User: One arginine on this Cupin target catches my eye: in the starting model, two light-chain tyrosines and an aspartate all reach it. Here are the sequences.
Target, Cupin: MYVIGWISQVSTGRCSMGPPVADRPFVITPKAAPTEDYSEDGTGAVVKHDLIARQVAPPNFAMRLFDIAPGEHTPYHQHPWEHEVFIVEGSGELRTIDTPQPFSTGEAVYVPPNTMHQFRNTGRNRLKFICVIPNSGDC
Starting antibody, HC and LC variable domains: VH: QVQLQQSRAELARPGASVKMSCKASGYTFTKAIIQWVKQRPGQALEWIGYILPENGITKNNQKFKDKATLTADKSSSTAYMQLSSLTSDDSAVYYCAREYLRRHYWGQGTTLTVSS VL: DIVLTQSPAILSVTPGDSVSLSCRASQSIYDYLHWYQQRSHESPRLLITYASFSESGIPSRFSGNGSGTDFTLNINSVETEDFGMYFCQQDLIGPSTFGGGTKLEIK

Backbone model:
């Protein structure tokens, strides 16, 4: 279970939780990573894998993999940190307050801080993207 | 069970203000947008605005910019809408609605009657 | 503001009939069009999102199609519980707006 929301502790941007820092290189698969199903009904409509995130205490960034069913989307919201995204598989749209911007496999998406945004899967297959955020957003 | 329980019907005089509540239960309040919608009898629904309870950010329909003020209290999982400078045009049923992913849940509505 | 024009205003049918309800946007909203049902004295109920995606628990007789400016809600073999108001909503271009509604009533 991951903590949703923003908890300000120190200028480092880390939450109050302090898991052990990983001191050796490793490789991890999504199955082995902490996983959150955003759907309330357990269908796996929107799933986040915390690949390199607070469970290993990386010094600067959290890397997450999102896995989104056809026709589904992430929450429409904004927050004080940015997203840097790479589309691993599938196609969709970035929704903001402006015209939606389509994206597909192999493209990068940038979302500035404090920008309303939502990632929609507009394709027929699952959409998968890597999302990197600063540690201040990984609470 | 996701539930939005809205406050009771209000009767108000022209020029007054009222504050309605929308108490959320059955989910993590800060995960979802709370929207507010106005419905006068026999008329289309009108979108008033939304609030992001996590951080208090709001977006209002320009039509309601000086009419409606949206707030949220995370500790009580309650969203509020204050309507000011009431006129008879404000008589309507007001709904709050939770939007999370493709799942939308509506409150039962609060009826406001503005009469002298 | 985006105007959504619904037609017809009233549609009188017999249970078992199949019907189509129209919603037209004043400019392109891509597929950001959602359909709601509102029975008498009830809150709105979401049926279809993004023009064509059925919500969980919605009977398969409801379907939607369209993109850009022209959208249709289809109800195959209307049942007695289907009578009521139907609204379309767009939420792409602020402010979000609703159509005037179509009343589906028993003939």
């Amino acid at each position: 279970m991951y903590v949703i929301g923003w908890i300000s502790q120190v200028s480092t941007g880390r939450c109050s939780m302090g898991p052990p820092v990983a001191d050796r290189p490793f490789v991890i698969t999504p199955k082995a990573a902490p996983t959150e199903d955003y759907s309330e009904d357990g269908t796996g409509a929107v799933v986040k894998h915390d690949l390199i995130a607070r469970q290993v205490a990386p010094p600067n960034f959290a890397m997450r993999l999102f896995d989104i069913a056809p026709g589904e989307h992430t929450p429409y919201h904004q927050h004080p940190w940015e997203h840097e995204v790479f589309i691993v598989e599938g196609s969709g749209e970035l929704r903001t307050i402006d015209t939606p911007q389509p994206f597909s496999t192999g493209e990068a998406v940038y979302v500035p801080p404090n920008t309303m945004h939502q990632f929609r899967n507009t394709g027929r297959n699952r959409l998968k993207f890597i999302c990197v955020i600063p540690n201040s957003g990984d609470c | 069970q996701v539930q939005l329980q809205q406050s009771r019907a209000e009767l108000a005089r022209p020029g007054a203000s009222v504050k309605m509540s929308c108490k959320a239960s059955g989910y993590t309040f800060t995960k979802a947008i709370i929207q507010w919608v106005k419905q006068r009898p026999g008329q289309a629904l009108e979108w008033i605005g939304y609030i992001l309870p996590e951080n208090g950010i709001t977006k209002n329909n320009q039509k309601f910019k000086d009419k409606a003020t949206l707030t949220a209290d995370k500790s009580s999982s309650t969203a509020y809408m204050q309507l000011s400078s009431l006129t008879s045009d404000d008589s309507a049923v007001y709904y709050c609605a939770r939007e999370y992913l493709r799942r939308h849940y509506w409150g039962q509505g609060t009826t406001l009657t503005v009469s002298s | 503001d985006i105007v959504l024009t619904q037609s017809p205003a009233i549609l009188s049918v017999t249970p078992g009939d199949s019907v189509s309800l129209s919603c037209r946007a004043s400019q392109s909203i891509y597929d950001y069009l959602h359909w709601y049902q509102q029975r008498s004295h009830e809150s709105p109920r979401l049926l279809i999102t993004y023009a064509s995606f059925s919500e969980s628990g919605i009977p398969s007789r409801f379907s939607g199609n369209g993109s850009g400016t022209d959208f249709t809600l289809n109800i195959n073999s209307v049942e007695t519980e289907d009578f009521g108001m139907y609204f379309c909503q767009q939420d792409l271009i602020g402010p979000s707006t609703f159509g005037g509604g179509t009343k589906l009533e028993i003939k």
I mean target R120. What surrounds it, and how far can I trust the picture?

Expert: Treat all of it as computed: the structures and the outcomes both come from modelling, and no experiment has checked them. Numbering simply runs along each chain. In the model, HC faces an acidic stretch of the target (E36, E40, D41, E72), while LC covers E93, R95, P100 and R120.

User: Step one is LC Y30L/Y32I/L92F. Y30 and Y32 sit in CDR-L1, L92 in CDR-L3. Y30 packs against target T99 and P100, L92 against P100, and Y32 packs on R95, P100 and R120 while hydrogen-bonding E93 and R120. Is this variant worth synthesizing if my goal is tighter binding?

Expert: No, it is predicted to bind much worse, so the starting antibody remains the current lead. The model finds no placement it trusts, so there are no new contacts to read. One likely factor is that isoleucine can't make Y32's side-chain hydrogen bonds, but three mutations came together.

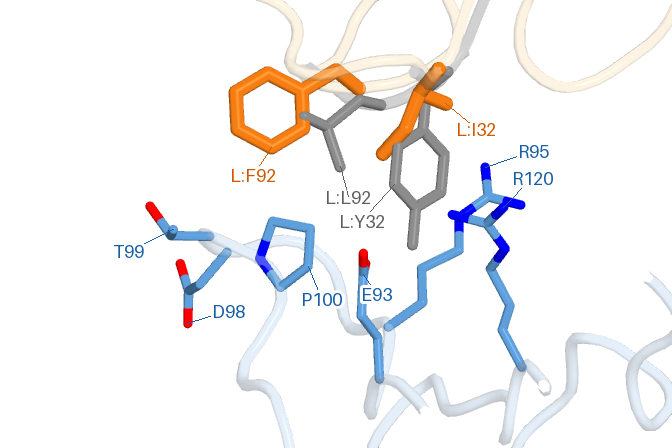
LC Y32I and L92F laid onto the earlier pose near target E93, R95, P100 and R120, with old side chains gray, new ones orange and target residues blue. Throughout, dashed lines are the polar contacts of just the one model drawn; the description keeps to bonds found in a majority of the models.

User: Next, HC E54Y with LC Y30I/Y32L. E54, in CDR-H2, has no steady contact; the two tyrosines are as before. What would you expect this to do to the strength of binding, if anything?

Expert: Probably weaken it, so the lead stands. The modelled pose shifts. HC Y54 now packs on target H77 and H79, yet LC I30 and L32 only graze the target, and LC Y50 and D91 each lose a hydrogen bond. The new aromatic contact apparently doesn't make up for the loss of the polar ones.

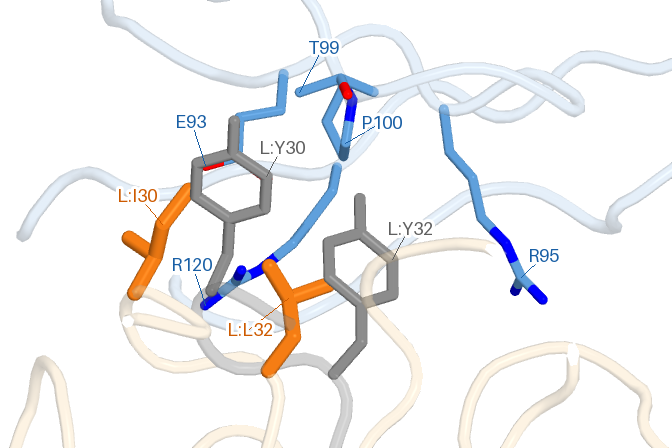
LC Y32L and Y30I beside target E93, R95, T99, P100 and R120.

User: Now HC Y100F/R103K with LC F53Y. In CDR-H3, Y100 hydrogen-bonds the backbone of target Y38 and packs on E40, while R103 forms a salt bridge with D41. F53, in CDR-L2, packs on G71. How would this change engagement with the target?

Expert: It is predicted to leave engagement about unchanged, so nothing is carried forward. F100 gives up the hydrogen bond but packs on Y38, E40 and P75. K103 hardly reaches D41, and Y53 still packs on G71. The extra packing by F100 may offset the lost polar contacts.

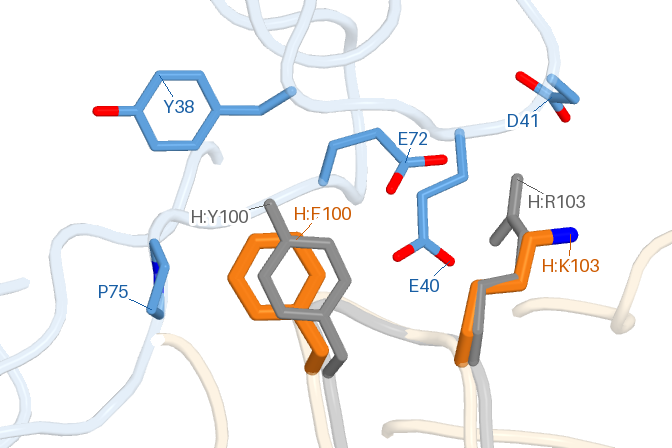
HC Y100F and R103K near target Y38, E40, D41, E72 and P75.

User: Then LC Y32K/Y50Q. Y32 has the contacts I listed at the start; Y50, in CDR-L2, packs on target H73 and R120 and hydrogen-bonds Q118. Does this make a better or a worse binder?

Expert: A much worse one, by prediction, and the lead stays put. Again there is no pose firm enough to interpret. Lysine brings a positive charge to a spot beside R95 and R120, which probably repels, though Y50Q may contribute too.

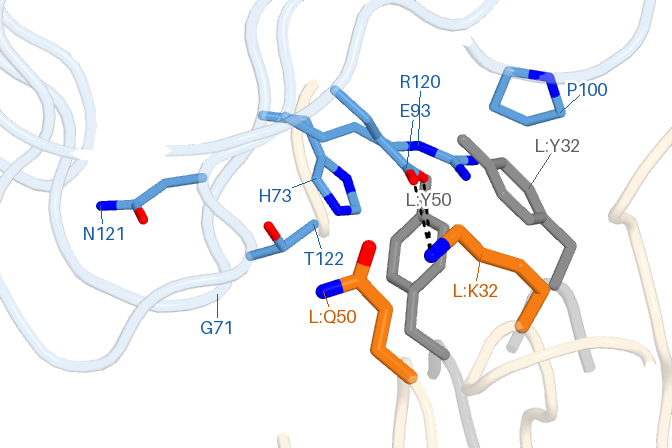
LC Y32K and Y50Q near target H73, E93, P100 and R120.

User: HC I33Q/I57V, then. I33, in CDR-H1, packs on target Y76; I57, in CDR-H2, packs on Q78. If these were made, would binding suffer?

Expert: No, binding is predicted to improve, and both mutations enter the current lead. Q33 now hydrogen-bonds the backbone of Y76, something isoleucine's side chain cannot do, and V57 still packs on Q78. HC Y100 also gains packing on Y38, and LC Y32 on E93. The new hydrogen bond is a plausible reason, though the pair was not separated.

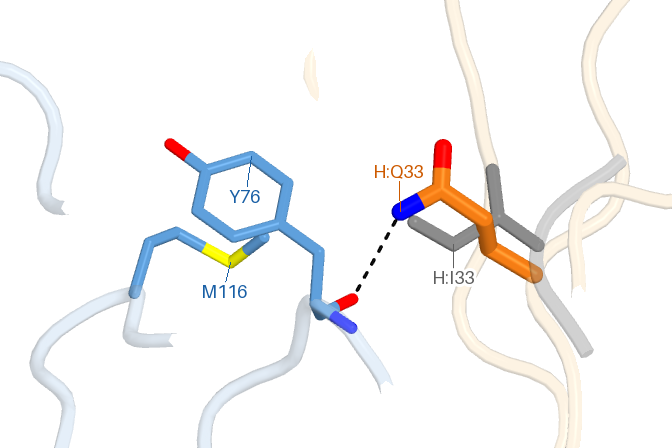
HC I33Q beside target Y76 and M116.

User: On that new lead, HC R98T with LC F53W. R98, in CDR-H3, has a salt bridge with target E40; F53 packs on G71. Would the complex be more or less stable?

Expert: Less stable, according to the model, so neither is kept. T98 touches nothing steadily. W53 packs on both P70 and G71, and HC R102 gains a hydrogen bond to the backbone of G71. Losing the charge pair with E40 may outweigh those gains.

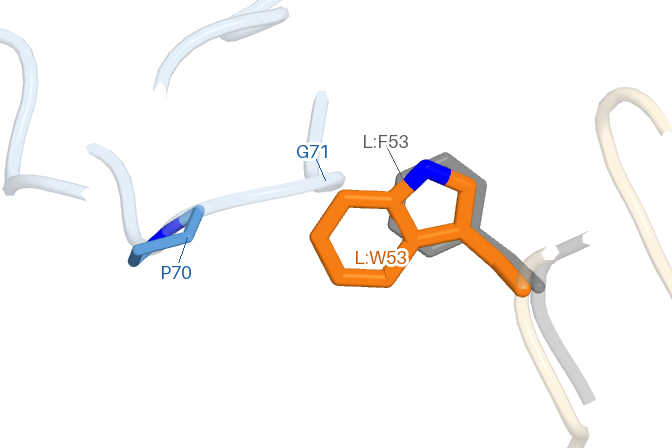
LC F53W beside target P70 and G71.

User: HC T28I/K31R with LC Y30Q. In CDR-H1, T28 touches nothing steadily and K31 has a salt bridge with target E36. Y30 packs on T99 and P100. Is this one worth synthesizing for tighter binding?

Expert: Yes, likely worth it: binding is predicted to be stronger, and all three mutations join the current lead. R31 keeps the salt bridge and also packs on Y38. I28 still touches nothing, and Q30 only brushes E93, T99 and P100. Arginine's larger side chain may help by doing both jobs, but credit can't be divided among the three.

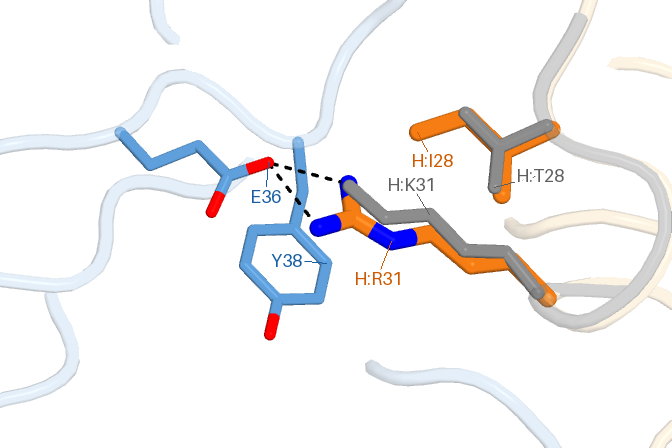
HC K31R and T28I near target E36 and Y38.

User: HC Y50L with LC D31W/Y32F. HC Y50, in CDR-H2, packs on target M116. LC D31, in CDR-L1, has a salt bridge with R120 despite lying close to E93, and Y32 now hydrogen-bonds E93 and packs on E93, R95 and P100. What would you expect for binding strength?

Expert: Probably a large loss, so the lead is unchanged. No dependable pose emerges. Tryptophan has no charge to pair with R120, and phenylalanine lacks the hydroxyl that tyrosine can offer E93; either could matter, as could Y50L.

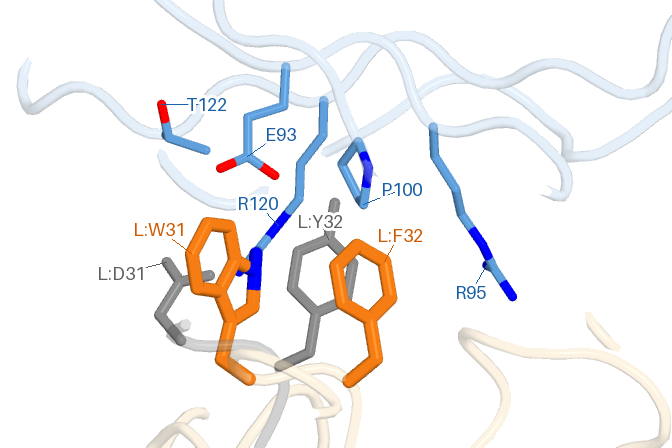
LC Y32F and D31W near target E93, R95, P100 and R120.

User: HC E99W/R102K, both in CDR-H3. E99 just touches target R95; R102 packs on E72 and H73 and has a salt bridge with E72. How would engagement change?

Expert: It is predicted to weaken, and neither mutation is kept. W99 finds no steady contact. K102 packs on E72 but loses the salt bridge and its hold on H73. HC L101 gains packing on S39, while LC Y32 no longer packs on E93. The thinner contact at position 102 is a likely reason.

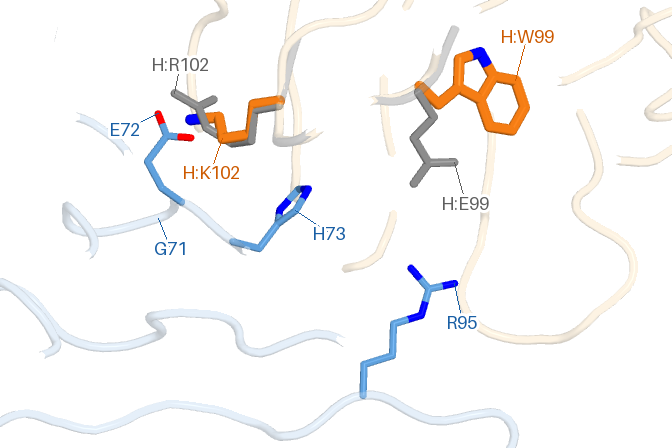
HC R102K and E99W near target E72, H73 and R95.

User: What about HC R98H/R102K with LC Y50I? R98 pairs with target E40, R102 is as just described, and LC Y50 now hydrogen-bonds H73 and packs on H73 and R120. Better or worse binder?

Expert: A worse one, by prediction, so the lead holds. This time K102 keeps all of R102's contacts. H98 has none, though HC R31 picks up a salt bridge with E40 while losing its packing on Y38. HC R103 trades a salt bridge with E72 for a hydrogen bond to the backbone of S39. I50 barely meets R120 and, being nonpolar, can't replace the hydrogen bond to H73.

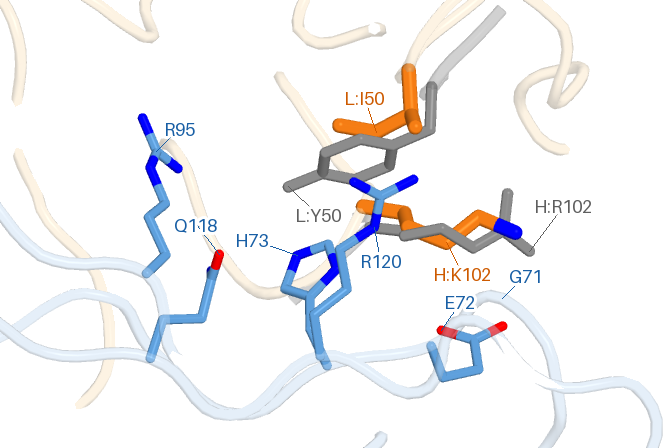
HC R102K and LC Y50I near target E72, H73 and R120.

User: HC Y50V with LC Y32L. HC Y50 packs on target M116; LC Y32 hydrogen-bonds E93 and packs on E93, R95 and P100. Would binding suffer?

Expert: Yes, badly, by prediction; the lead remains. V50 makes no steady contact, though HC L52 now packs on M116. L32 packs on R120 only, and leucine cannot hydrogen-bond E93. HC Q33 also loses its hydrogen bond to Y76, so the damage reaches beyond the mutated positions.

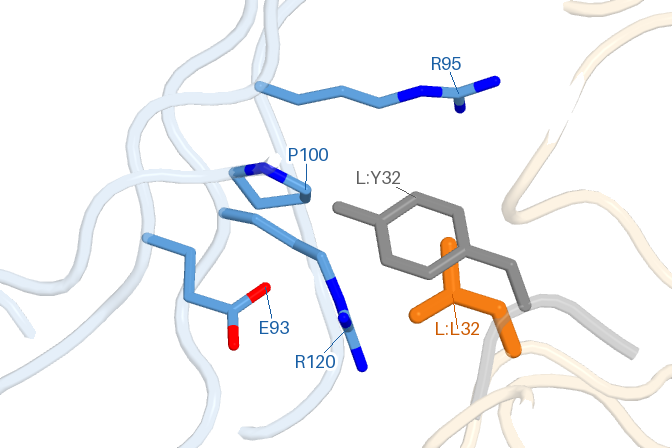
LC Y32L near target E93, R95, P100 and R120.

User: HC Y100H/R102L with LC Y32G. Y100 hydrogen-bonds the backbone of target Y38 and packs on E40 and P75. R102 and Y32 are as before. More or less stable?

Expert: Far less stable, the model suggests, so nothing is adopted. H100 makes only faint contacts, L102 packs on S39, A45 and E72 without a salt bridge, and G32 touches nothing. HC L101 loses its backbone hydrogen bond to H73. Leucine has no charge for E72 and glycine no side chain to pack, but their shares can't be told apart.

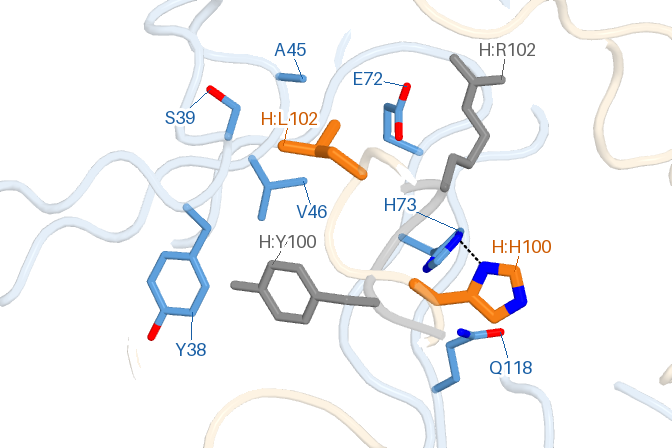
HC R102L and Y100H near target Y38, E72 and H73.

User: HC L52F with LC D31L/L92T. L52, in CDR-H2, packs on target H77; D31 has its salt bridge with R120; L92 packs on P100. Worth synthesizing for tighter binding?

Expert: No, it is predicted to bind much worse, and the lead stays. There is no reliable pose to examine. Leucine at 31 can't pair with R120's charge, which may be part of it.

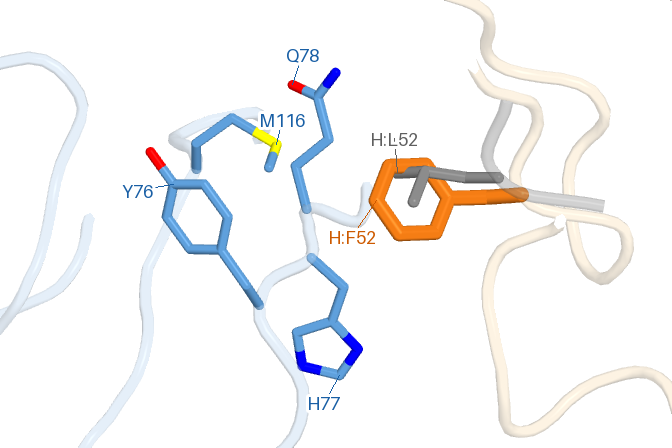
HC L52F near target Y76, H77, Q78 and M116.

User: HC I34M/E99T with LC G94L. I34, in CDR-H1, and G94, in CDR-L3, have no steady contact; E99 just touches target R95. What would you expect for binding strength?

Expert: Probably a gain, and all three become part of the current lead. Yet M34 and T99 touch nothing steadily, and L94 only brushes I97. HC K59 gains packing on M116, while Y100 loses P75 and R103 its salt bridge with E72. These contacts don't explain the improvement.

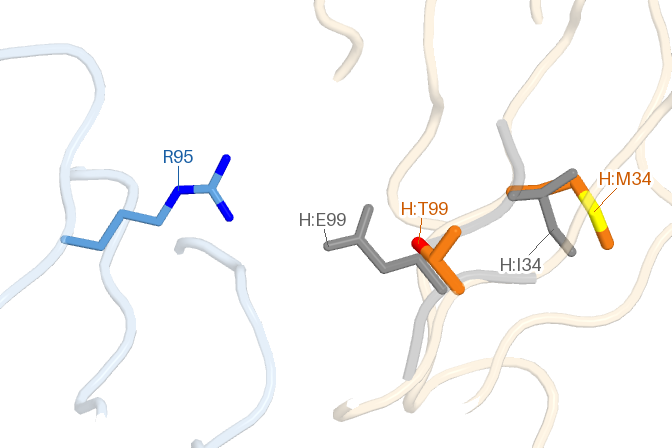
HC E99T and I34M, with target R95 shown.

User: HC N55T/R98Y with LC Y50H. N55, in CDR-H2, hydrogen-bonds the backbone of target Q78; R98 pairs with E40; LC Y50 bonds H73 and packs on H73 and R120. How would engagement change?

Expert: It is predicted to weaken, so these are not carried forward. T55 packs on H79 instead, Y98 has no steady contact, and H50 keeps only R120. HC L101 also loses its backbone hydrogen bond to H73. New contacts from HC I28, L101 and R103 don't seem to compensate for the lost polar ones.

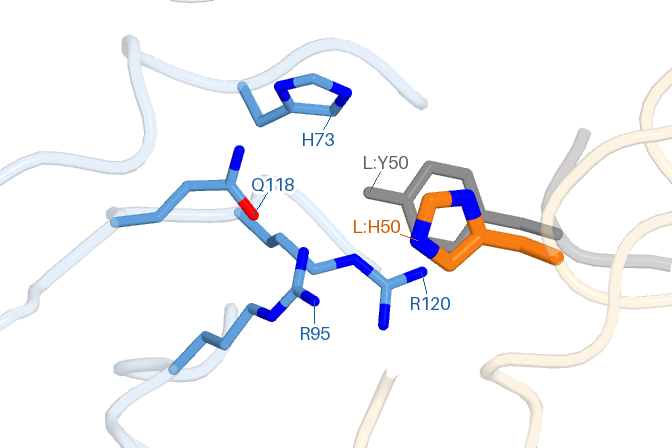
LC Y50H near target H73, Q118 and R120.

User: So which design comes out on top?

Expert: The lead from the I34M/E99T/G94L step, predicted to be far better than the start. It carries HC T28I, K31R, I33Q, I34M, I57V and E99T, plus LC Y30Q and G94L.
Best design, HC and LC: VH: QVQLQQSRAELARPGASVKMSCKASGYIFTRAQMQWVKQRPGQALEWIGYILPENGVTKNNQKFKDKATLTADKSSSTAYMQLSSLTSDDSAVYYCARTYLRRHYWGQGTTLTVSS VL: DIVLTQSPAILSVTPGDSVSLSCRASQSIQDYLHWYQQRSHESPRLLITYASFSESGIPSRFSGNGSGTDFTLNINSVETEDFGMYFCQQDLILPSTFGGGTKLEIK

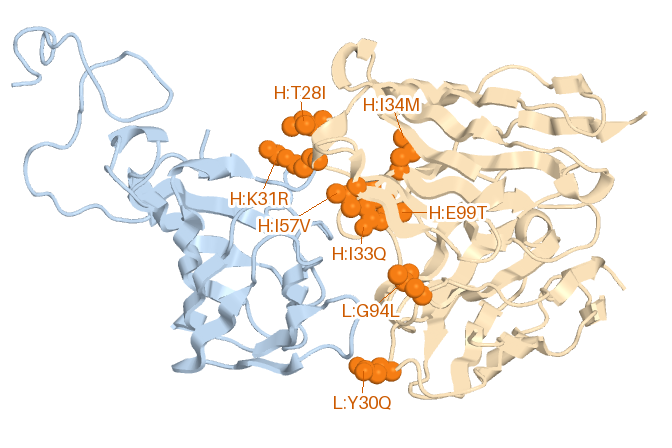
The whole final complex, target pale blue and binder pale orange, with side chains that differ from the start as orange spheres.

User: What does this target want from a binder?

Expert: On HC, the predictions favor positive charge facing the acidic stretch: R31 for E36, R98 for E40, R102 for E72. Every replacement tried at 98 (T, H, Y) or 102 (K, L) came in a weaker combination. R103K appeared in a comparable one, so that position may be more forgiving. A polar Q33 suits the backbone of Y76, and an aromatic residue suits 100, where F was tolerated but H came with a large loss. Keep Y50 and L52 by M116 and H77.

On LC, keep Y32, which pairs packing with a hydrogen bond to E93; I, L, K, F and G all came with losses. Keep Y50 for H73 and R120, D31 for R120, and L92 for P100. Position 30 accepts Q, and 53 seems to accept Y.

Avoid swapping these polar or charged contacts for purely greasy ones, and avoid added positive charge beside R95 and R120. Most of these mutations were modelled in groups, so each lesson about a single position remains tentative.